# Editing a minibinder against a bacterial CsbD-like protein

Our target was a bacterial CsbD-like domain-containing protein. The sequence used, which may be just one domain of it, was: MNWDRIEGNWKQFRGKVRERWGRLTDDDLDVINGNRQQLAGKLQENYGIAKDAADDEIEEFCRDIRDVQVNPKM

We began from this 71-residue minibinder: SEEEKHRVLVEFYRQLVERQRKRVARLKAAVRYYYESGEDEEKFLRVLRAYKKAVRRLKKNIRRLRQLLAQ

Predicted starting complex, target first:
Amino acid sequence: MNWDRIEGNWKQFRGKVRERWGRLTDDDLDVINGNRQQLAGKLQENYGIAKDAADDEIEEFCRDIRDVQVNPKM
Amino acid sequence: SEEEKHRVLVEFYRQLVERQRKRVARLKAAVRYYYESGEDEEKFLRVLRAYKKAVRRLKKNIRRLRQLLAQ
Repeated sequence: MNWDRIEGNWKQFRGKVRERWGRLTDDDLDVINGNRQQLAGKLQENYGIAKDAADDEIEEFCRDIRDVQVNPKM
Repeated sequence: SEEEKHRVLVEFYRQLVERQRKRVARLKAAVRYYYESGEDEEKFLRVLRAYKKAVRRLKKNIRRLRQLLAQ
């Protein structure tokens, strides 16, 4: 799944982002507002990681939610 | 605290590495499947490239995790 779909459906994915990265606050999620670069920045700030590690983790998140989208229970 | 920051960073990389290990394993199996079947050379080459990239990223993050644990 690419990030454009997450960005366009942020309300639906906000909860998954919060679940994945528990250090992100509600205010952080508001600032992110579906923007990938903002998410990477908030991960760097909250976890103390380098930008490329944040990018790697976001890539893994996108792949994880693709699996859910491909095989829905309903 | 610095101890809590270190713990958070180590846990982040542990989880990232674990996720990447699983993806590398899935890609390795896919590479084998398309190589042995011979059905779709274009798909085989795409999966092979993804596998190599995934392995490179995994090795990088394992090295970072090892460096953190050596502190």

Let's look first at the site. On the target, Tyr47, Ile49 and Ala53 formed a hydrophobic patch, followed by a helical run of acids: Asp52, Asp56, Glu57, Glu60 and Asp64. Target Arg20, Arg23 and Arg63 supplied positive charge. The binder laid its first helix across the patch and the acids, while its second helix met target Asp52 and Asp56.

All the structures and binding effects here were computed, and none was measured. Each trial started from the best design so far, which we'll call the baseline.

## 1. R23D

Binder Arg23, on the first helix, became aspartate. The arginine had formed a salt bridge with target Glu60 while lying against the similarly charged target Arg63. By the model's reckoning, the variant was a far weaker binder than the baseline, and it was dropped. No reliable pose emerged, but the new acid may have been repelled by target Glu60.

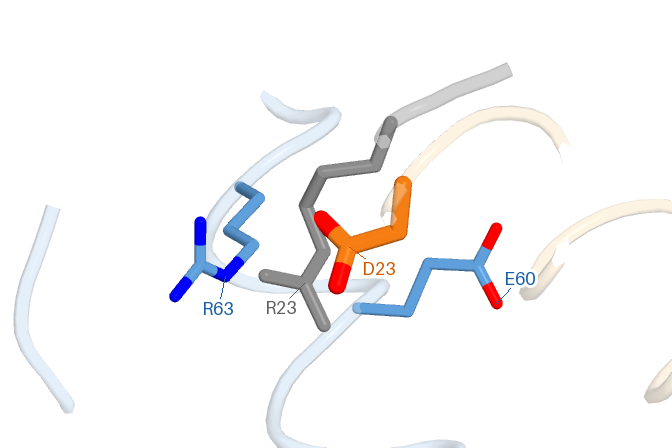
R23D beside target Glu60 and Arg63, with the old side chain gray, the new one orange and target residues blue. Dashes in these pictures mark polar contacts in a single prediction; the description keeps to bonds found in a majority of the models.

## 2. R23E

The same binder arginine, between target Glu60 and Arg63, next became glutamate, which reaches one carbon farther than aspartate. Against the baseline, the prediction was far worse, so arginine stayed. Again the binder could not be placed with confidence. Two acids of different lengths had fared alike, suggesting that negative charge was the trouble.

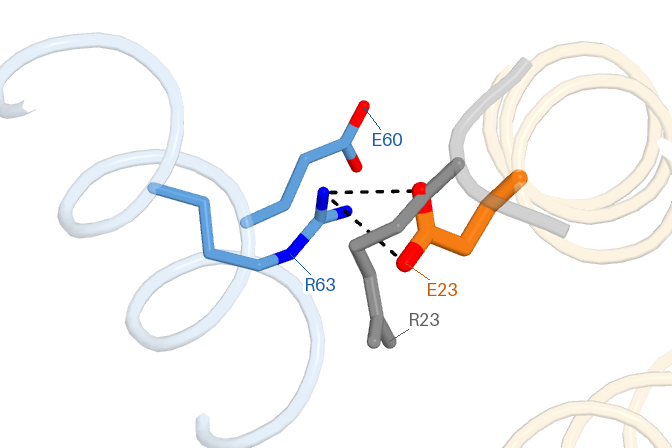
R23E with target Glu60 and Arg63.

## 3. E4Y, R57Y and R64D

Here three edits came together. Binder Glu4 had only grazed target Arg23, while on the second helix Arg57 and Arg64 had paired with target Asp56 and Asp52, respectively. The calculation placed the variant below the baseline, and it was set aside without a dependable pose. Losing two salt bridges and putting an acid near target Asp52 could both have hurt, but we cannot separate the edits.

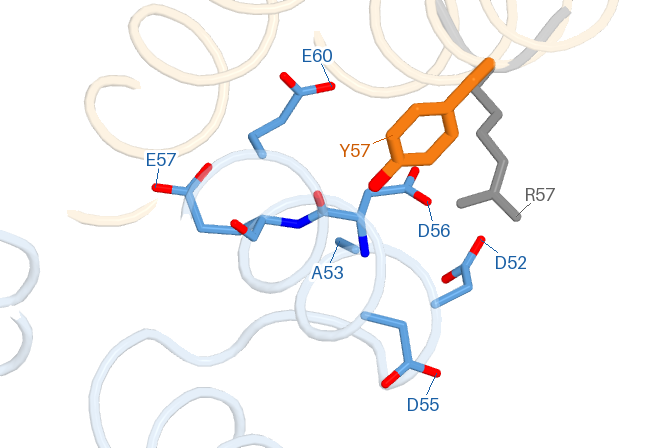
R57Y laid onto the earlier pose, with target residues including Asp52, Asp56 and Glu60.

## 4. V8A, Q20H and K60R

Binder Val8 had rested on target Arg23 and Tyr47, binder Gln20 on target Glu60, and binder Lys60 had bridged target Asp52 and Asp56. The variant was predicted to bind far less readily than the baseline and was discarded. Its placement was uncertain, so no contacts tell us which edit mattered.

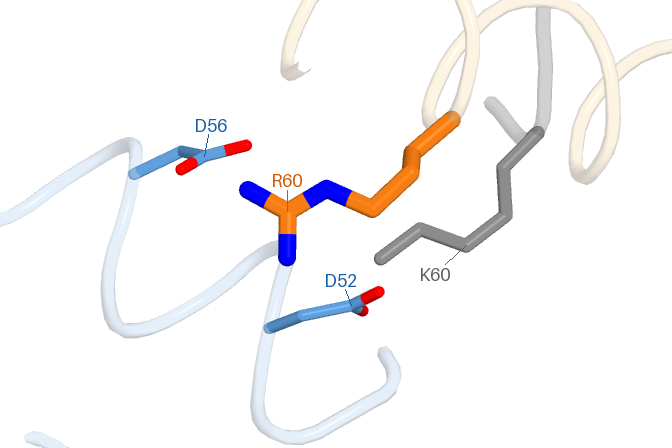
K60R with target Asp52 and Asp56.

## 5. R23Y

Now binder Arg23 became tyrosine, putting a neutral aromatic ring where a positive side chain had touched target Glu60 and Arg63. The model judged this a far stronger binder, and it became the baseline.

Tyr23 lay against target Arg63, and the salt bridge to target Glu60 was gone. Why might that trade pay? An aromatic ring can pack well against arginine, and a neutral side chain is repelled by neither of two oppositely charged neighbours. That reading would also fit the results for both acids.

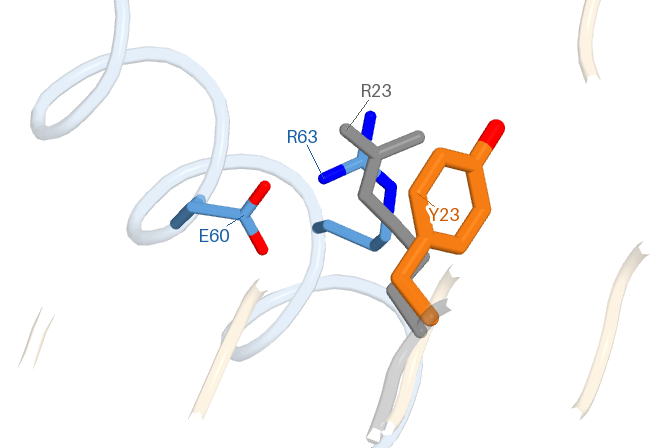
R23Y with target Glu60 and Arg63.

## 6. R57I

Binder Arg57, on the second helix, became the hydrophobic isoleucine. It too had been close to target Arg63, and it had a salt bridge to target Asp56. The computed result was far worse than the baseline, and the edit was dropped. Ile57 scarcely reached Asp56. Keeping a polar partner for that acid apparently mattered more here than relieving repulsion.

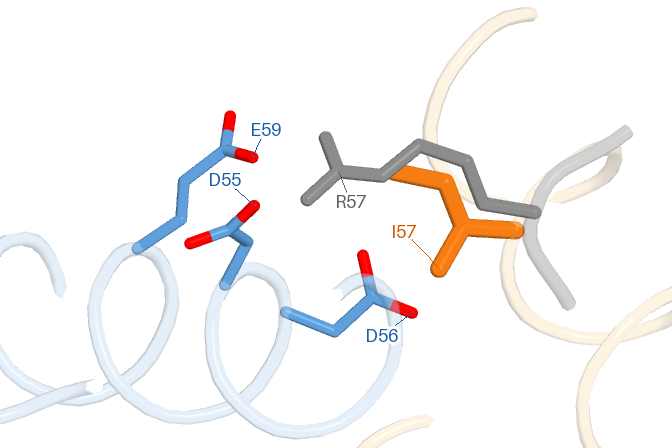
R57I with target Asp55, Asp56 and Glu59.

## 7. L16N, R19W and R26K

Along the first helix, binder Leu16 had leaned on target Asp56 and Glu57. Binder Arg19 had touched target Arg20 and Glu60 and bridged Glu57 and Asp64, while binder Arg26 had paired with target Asp67, near Arg63. The prediction put the variant below the baseline, which stood.

The binder shifted. Its Asn16 hydrogen-bonded to target Glu57, its Trp19 spread over target Glu19, Arg20, Phe61 and Ile65, and its Lys26 met target Met74. Other contacts appeared too, but binder Leu9, Tyr13 and Gln20 lost their packing. The new contacts seemingly did not repay the lost packing and salt bridges.

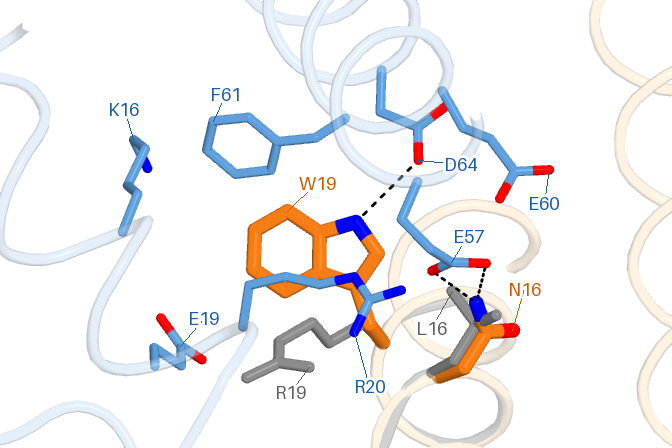
R19W and L16N near target Arg20, Glu57, Phe61 and Asp64, with the old binder laid onto the new pose.

## 8. F12Y, R19M and Q20M

Binder Phe12, nestled against target Tyr47, Ile49, Ala53 and Glu57, gained a hydroxyl. Methionines replaced binder Arg19, the partner of target Glu57 and Asp64, and binder Gln20, which had touched target Glu60. The variant was expected to associate far less readily than the baseline and was not kept. No trustworthy pose was found. Burying a hydroxyl or removing salt bridges might have been costly, though neither was tested alone.

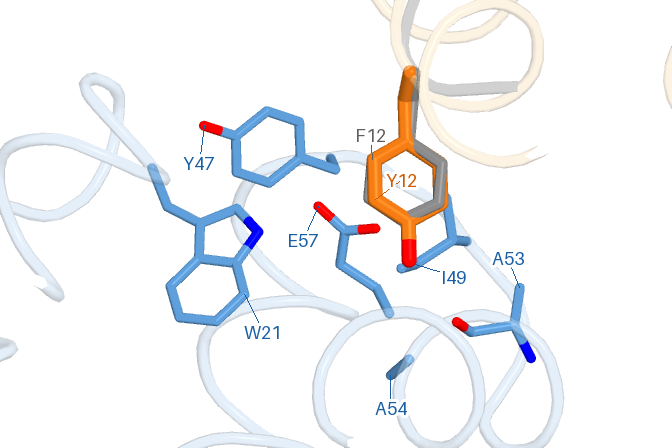
F12Y laid onto the earlier pose, with target residues including Tyr47, Ile49, Ala53 and Glu57.

## 9. V8I, R57H and K60R

Binder Val8, against target Arg23 and Tyr47, grew by one carbon. On the second helix, the edits changed Arg57, paired with target Asp56, and Lys60, paired with target Asp52 and Asp56. By the model's estimate this was a stronger binder, and all three edits entered the baseline.

Ile8 kept valine's partners. His57 packed against target Asp56 and hydrogen-bonded to it, without arginine's charge near target Arg63. Binder Arg60 retained both salt bridges and added packing on target Asp52, and binder Leu16 now reached target Ala53. A snugger fit may explain the gain, but the credit belongs to the set.

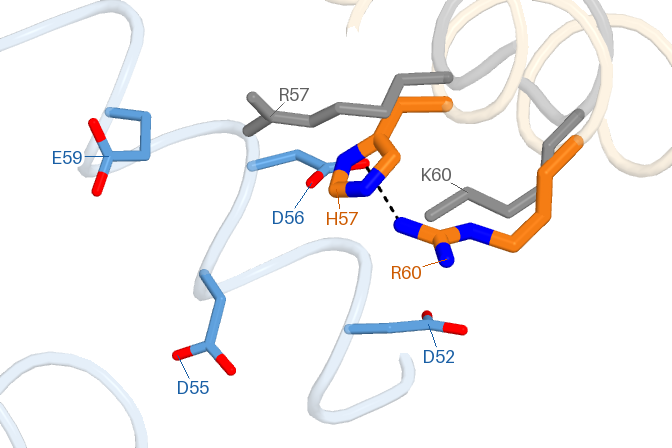
K60R and R57H with target Asp52, Asp55, Asp56 and Glu59.

## 10. F12W, H57Y and R64Y

Large aromatics went into three binder positions. Phe12 had contacted target Tyr47, Ile49 and Glu57, while binder His57 and Arg64 had held target Asp56 and Asp52. Compared with the baseline, the variant was predicted to be far worse, and it was dropped. Without a credible pose, we can only suspect crowding at the patch or the loss of partners for the acids.

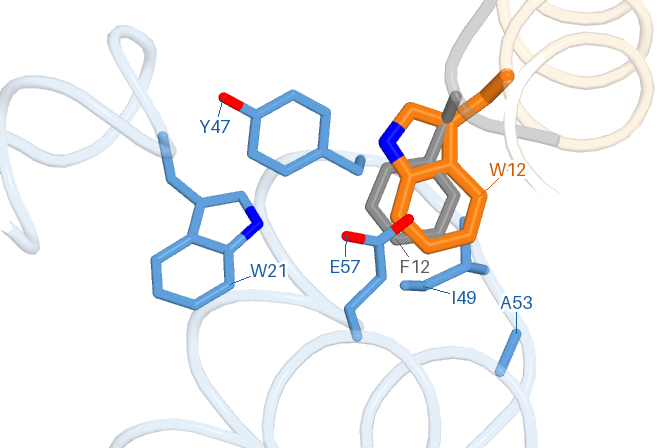
F12W with target Trp21, Tyr47, Ile49, Ala53 and Glu57.

## 11. Q20R

Binder Gln20 had rested on target Glu60, and this edit put a positive charge beside that acid. The calculation ranked it far below the baseline, so glutamine stayed.

The salt bridge did form, but the arginine also came close to target Arg63, and the pose moved. Binder Tyr13 and Leu16 came off target Ala53, and Leu16 also left target Asp56. One new ion pair probably could not offset the repulsion and lost packing.

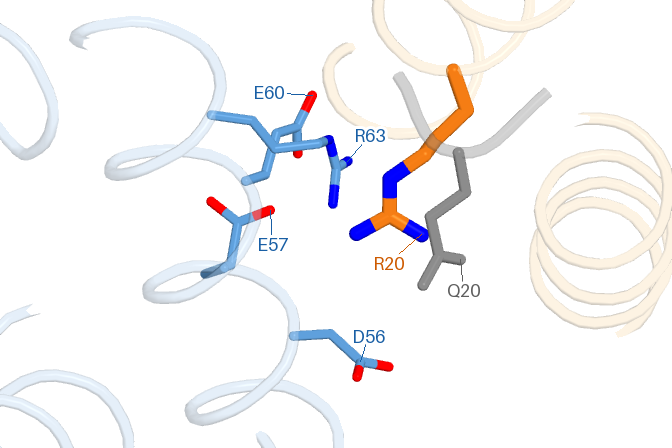
Q20R with target Asp56, Glu57, Glu60 and Arg63.

## 12. L9A

Binder Leu9, which had packed against target Ile49, was trimmed to alanine. The variant was predicted to bind more readily, and it became the baseline.

Ala9 only brushed target Tyr47, Gly48 and Ile49. One helical turn along, however, binder Tyr13 gained a hydrogen bond to the backbone of target Ala50. The smaller side chain may have let the helix settle against this loop.

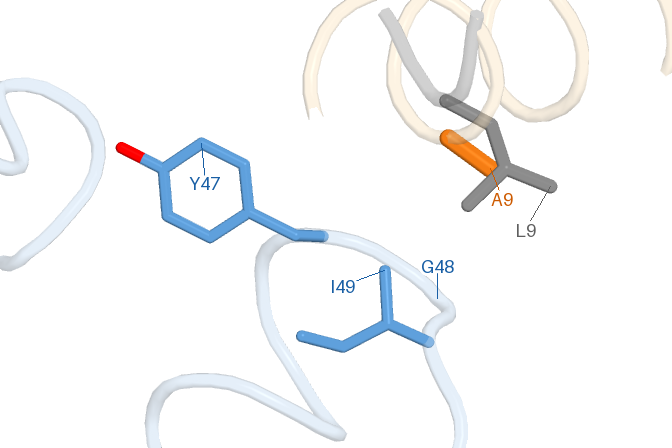
L9A with target Tyr47, Gly48 and Ile49.

## 13. Q20N

By now binder Gln20 both touched target Glu60 and hydrogen-bonded to target Asp56. Asparagine offered the same amide on a shorter stem. The model reckoned it a weaker binder than the baseline, and it was set aside. Asn20 hydrogen-bonded to target Glu60 but no longer to Asp56, suggesting that glutamine's reach mattered.

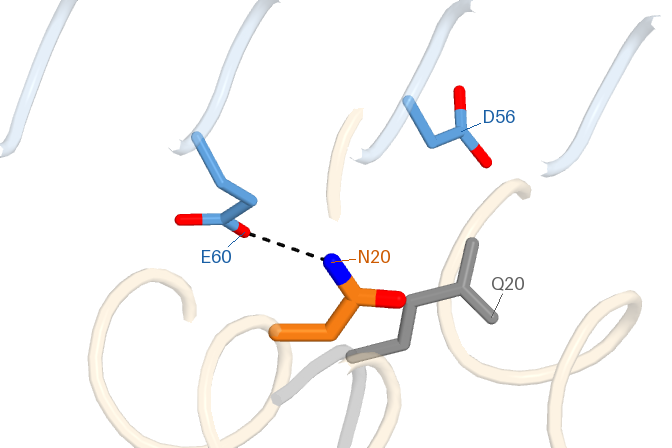
Q20N with target Asp56 and Glu60.

## 14. H57K

Lysine replaced binder His57, which had packed against and hydrogen-bonded to target Asp56. The predicted comparison came out about even, and the baseline kept histidine. Lys57 still lay against Asp56 and formed salt bridges with it and target Glu59. Either way of engaging the acid seemed to serve.

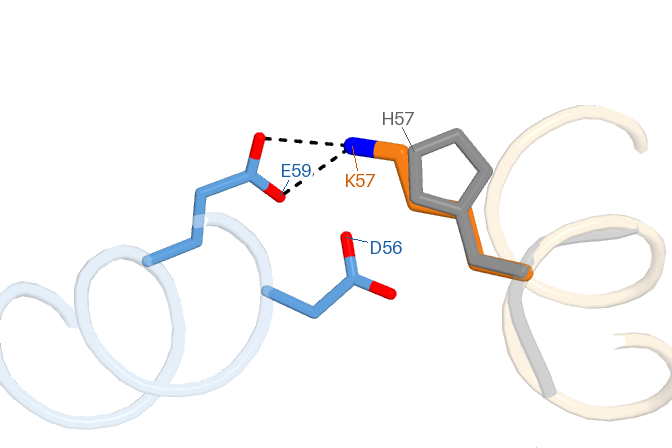
H57K with target Asp56 and Glu59.

## 15. I8E

Binder Ile8, lying on target Arg23 and Tyr47, became glutamate. The computation placed the variant below the baseline, and isoleucine remained. Glu8 made a salt bridge with target Arg23 but lost contact with Tyr47. Hydrophobic packing on that ring was likely worth more than the charge pair.

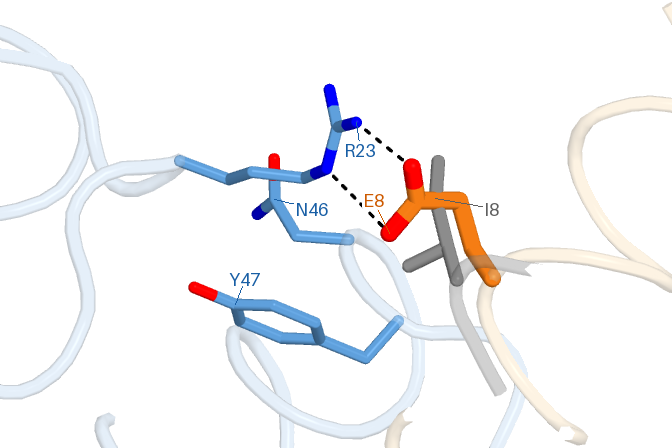
I8E with target Arg23, Asn46 and Tyr47.

## 16. A9L, Y23R and R60K

These edits restored three starting residues. Binder Ala9 had skimmed the target loop, binder Tyr23 had lain on target Arg63, and binder Arg60 had bridged target Asp52 and Asp56. The modelled variant bound far less readily than the baseline and was discarded.

In a shifted pose, binder Arg23 paired with target Asp67 but sat against Arg63, and binder Lys60 held only target Asp56. Binder Leu9 hardly met the loop, and Tyr13 lost its packing and hydrogen bond. Together these changes probably outweighed a new bridge from binder Arg19 to target Glu60.

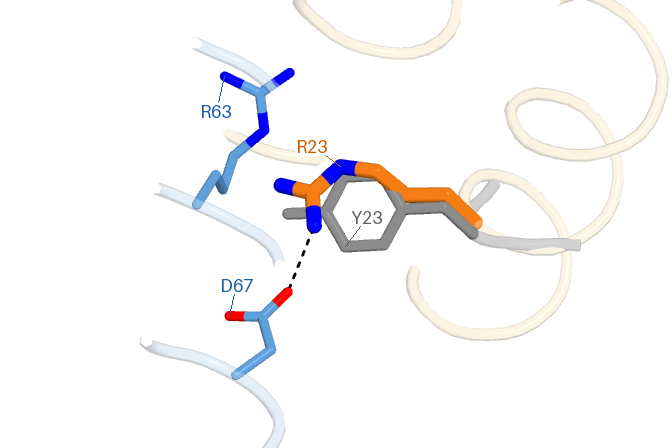
Y23R with target Arg63 and Asp67, the old binder laid onto the new pose.

## 17. Y13N, Q20A and Y23K

Binder Tyr13 had touched target Ile49 and Ala53 and bonded to the Ala50 backbone. Binder Gln20 had engaged target Asp56 and Glu60, and binder Tyr23 had met target Arg63. By the model's account, the variant was a far weaker binder, and the baseline stood.

The pose moved, leaving Asn13 barely in reach of target Ile49 and binder Ala20 without a steady partner. Binder Lys23 bridged target Glu60 and Asp64, but binder Leu16 came off target Ala53 and Asp56. Lost packing was again a plausible cost, though no single edit can be blamed.

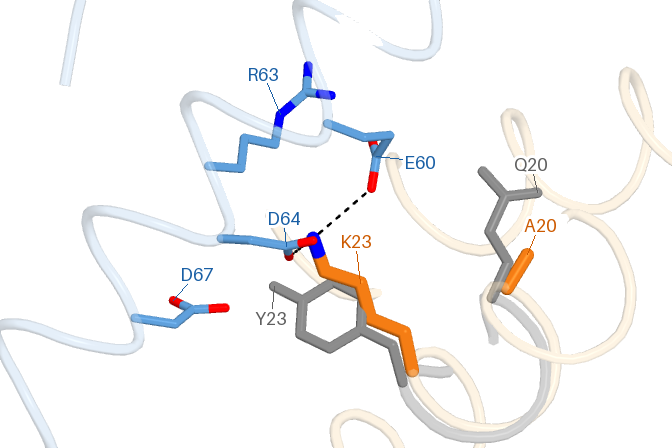
Y23K and Q20A with target Glu60, Arg63, Asp64 and Asp67, the old binder laid onto the new pose.

## The final design and its lessons

The best design came from trial 12 and carried V8I, L9A, R23Y, R57H and K60R. It was predicted to bind far better than the start, with a confidently modelled interface.

Its sequence was: SEEEKHRIAVEFYRQLVERQRKYVARLKAAVRYYYESGEDEEKFLRVLRAYKKAVRHLKRNIRRLRQLLAQ

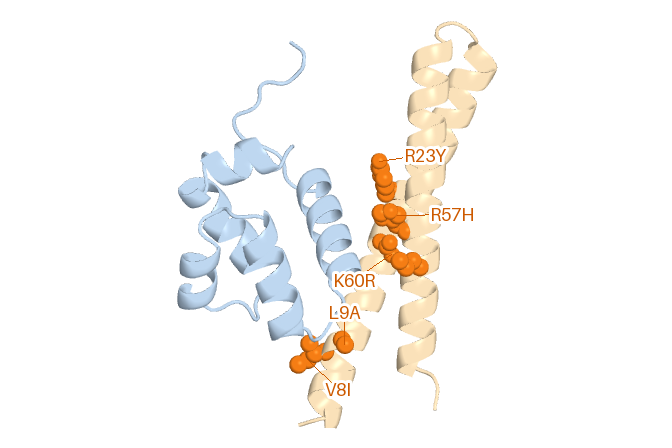
The final complex, with the target pale blue, the binder pale orange and side chains that differ from the start as orange spheres.

So what did this target want? At the hydrophobic patch, the predictions favored binder Ile8, Phe12, Tyr13 and Leu16, with a small residue at position 9. Phe12, Tyr13 and Leu16 were never edited alone, so the case for them rests largely on their contacts. Farther along, binder Arg19 bridged target Glu57 and Asp64, glutamine was preferred at position 20, and a neutral aromatic at position 23 suited target Arg63.

On the second helix, the predictions favored hydrogen-bond donors and positive charges facing target Asp52 and Asp56: histidine or lysine at binder position 57, alongside Arg60, Asn61 and Arg64.

They disfavored acids at binder positions 8 and 23, arginine at 20 or 23, a shortened amide at 20 and isoleucine at 57. More broadly, they argued against gaining a salt bridge at the price of the first helix's packing.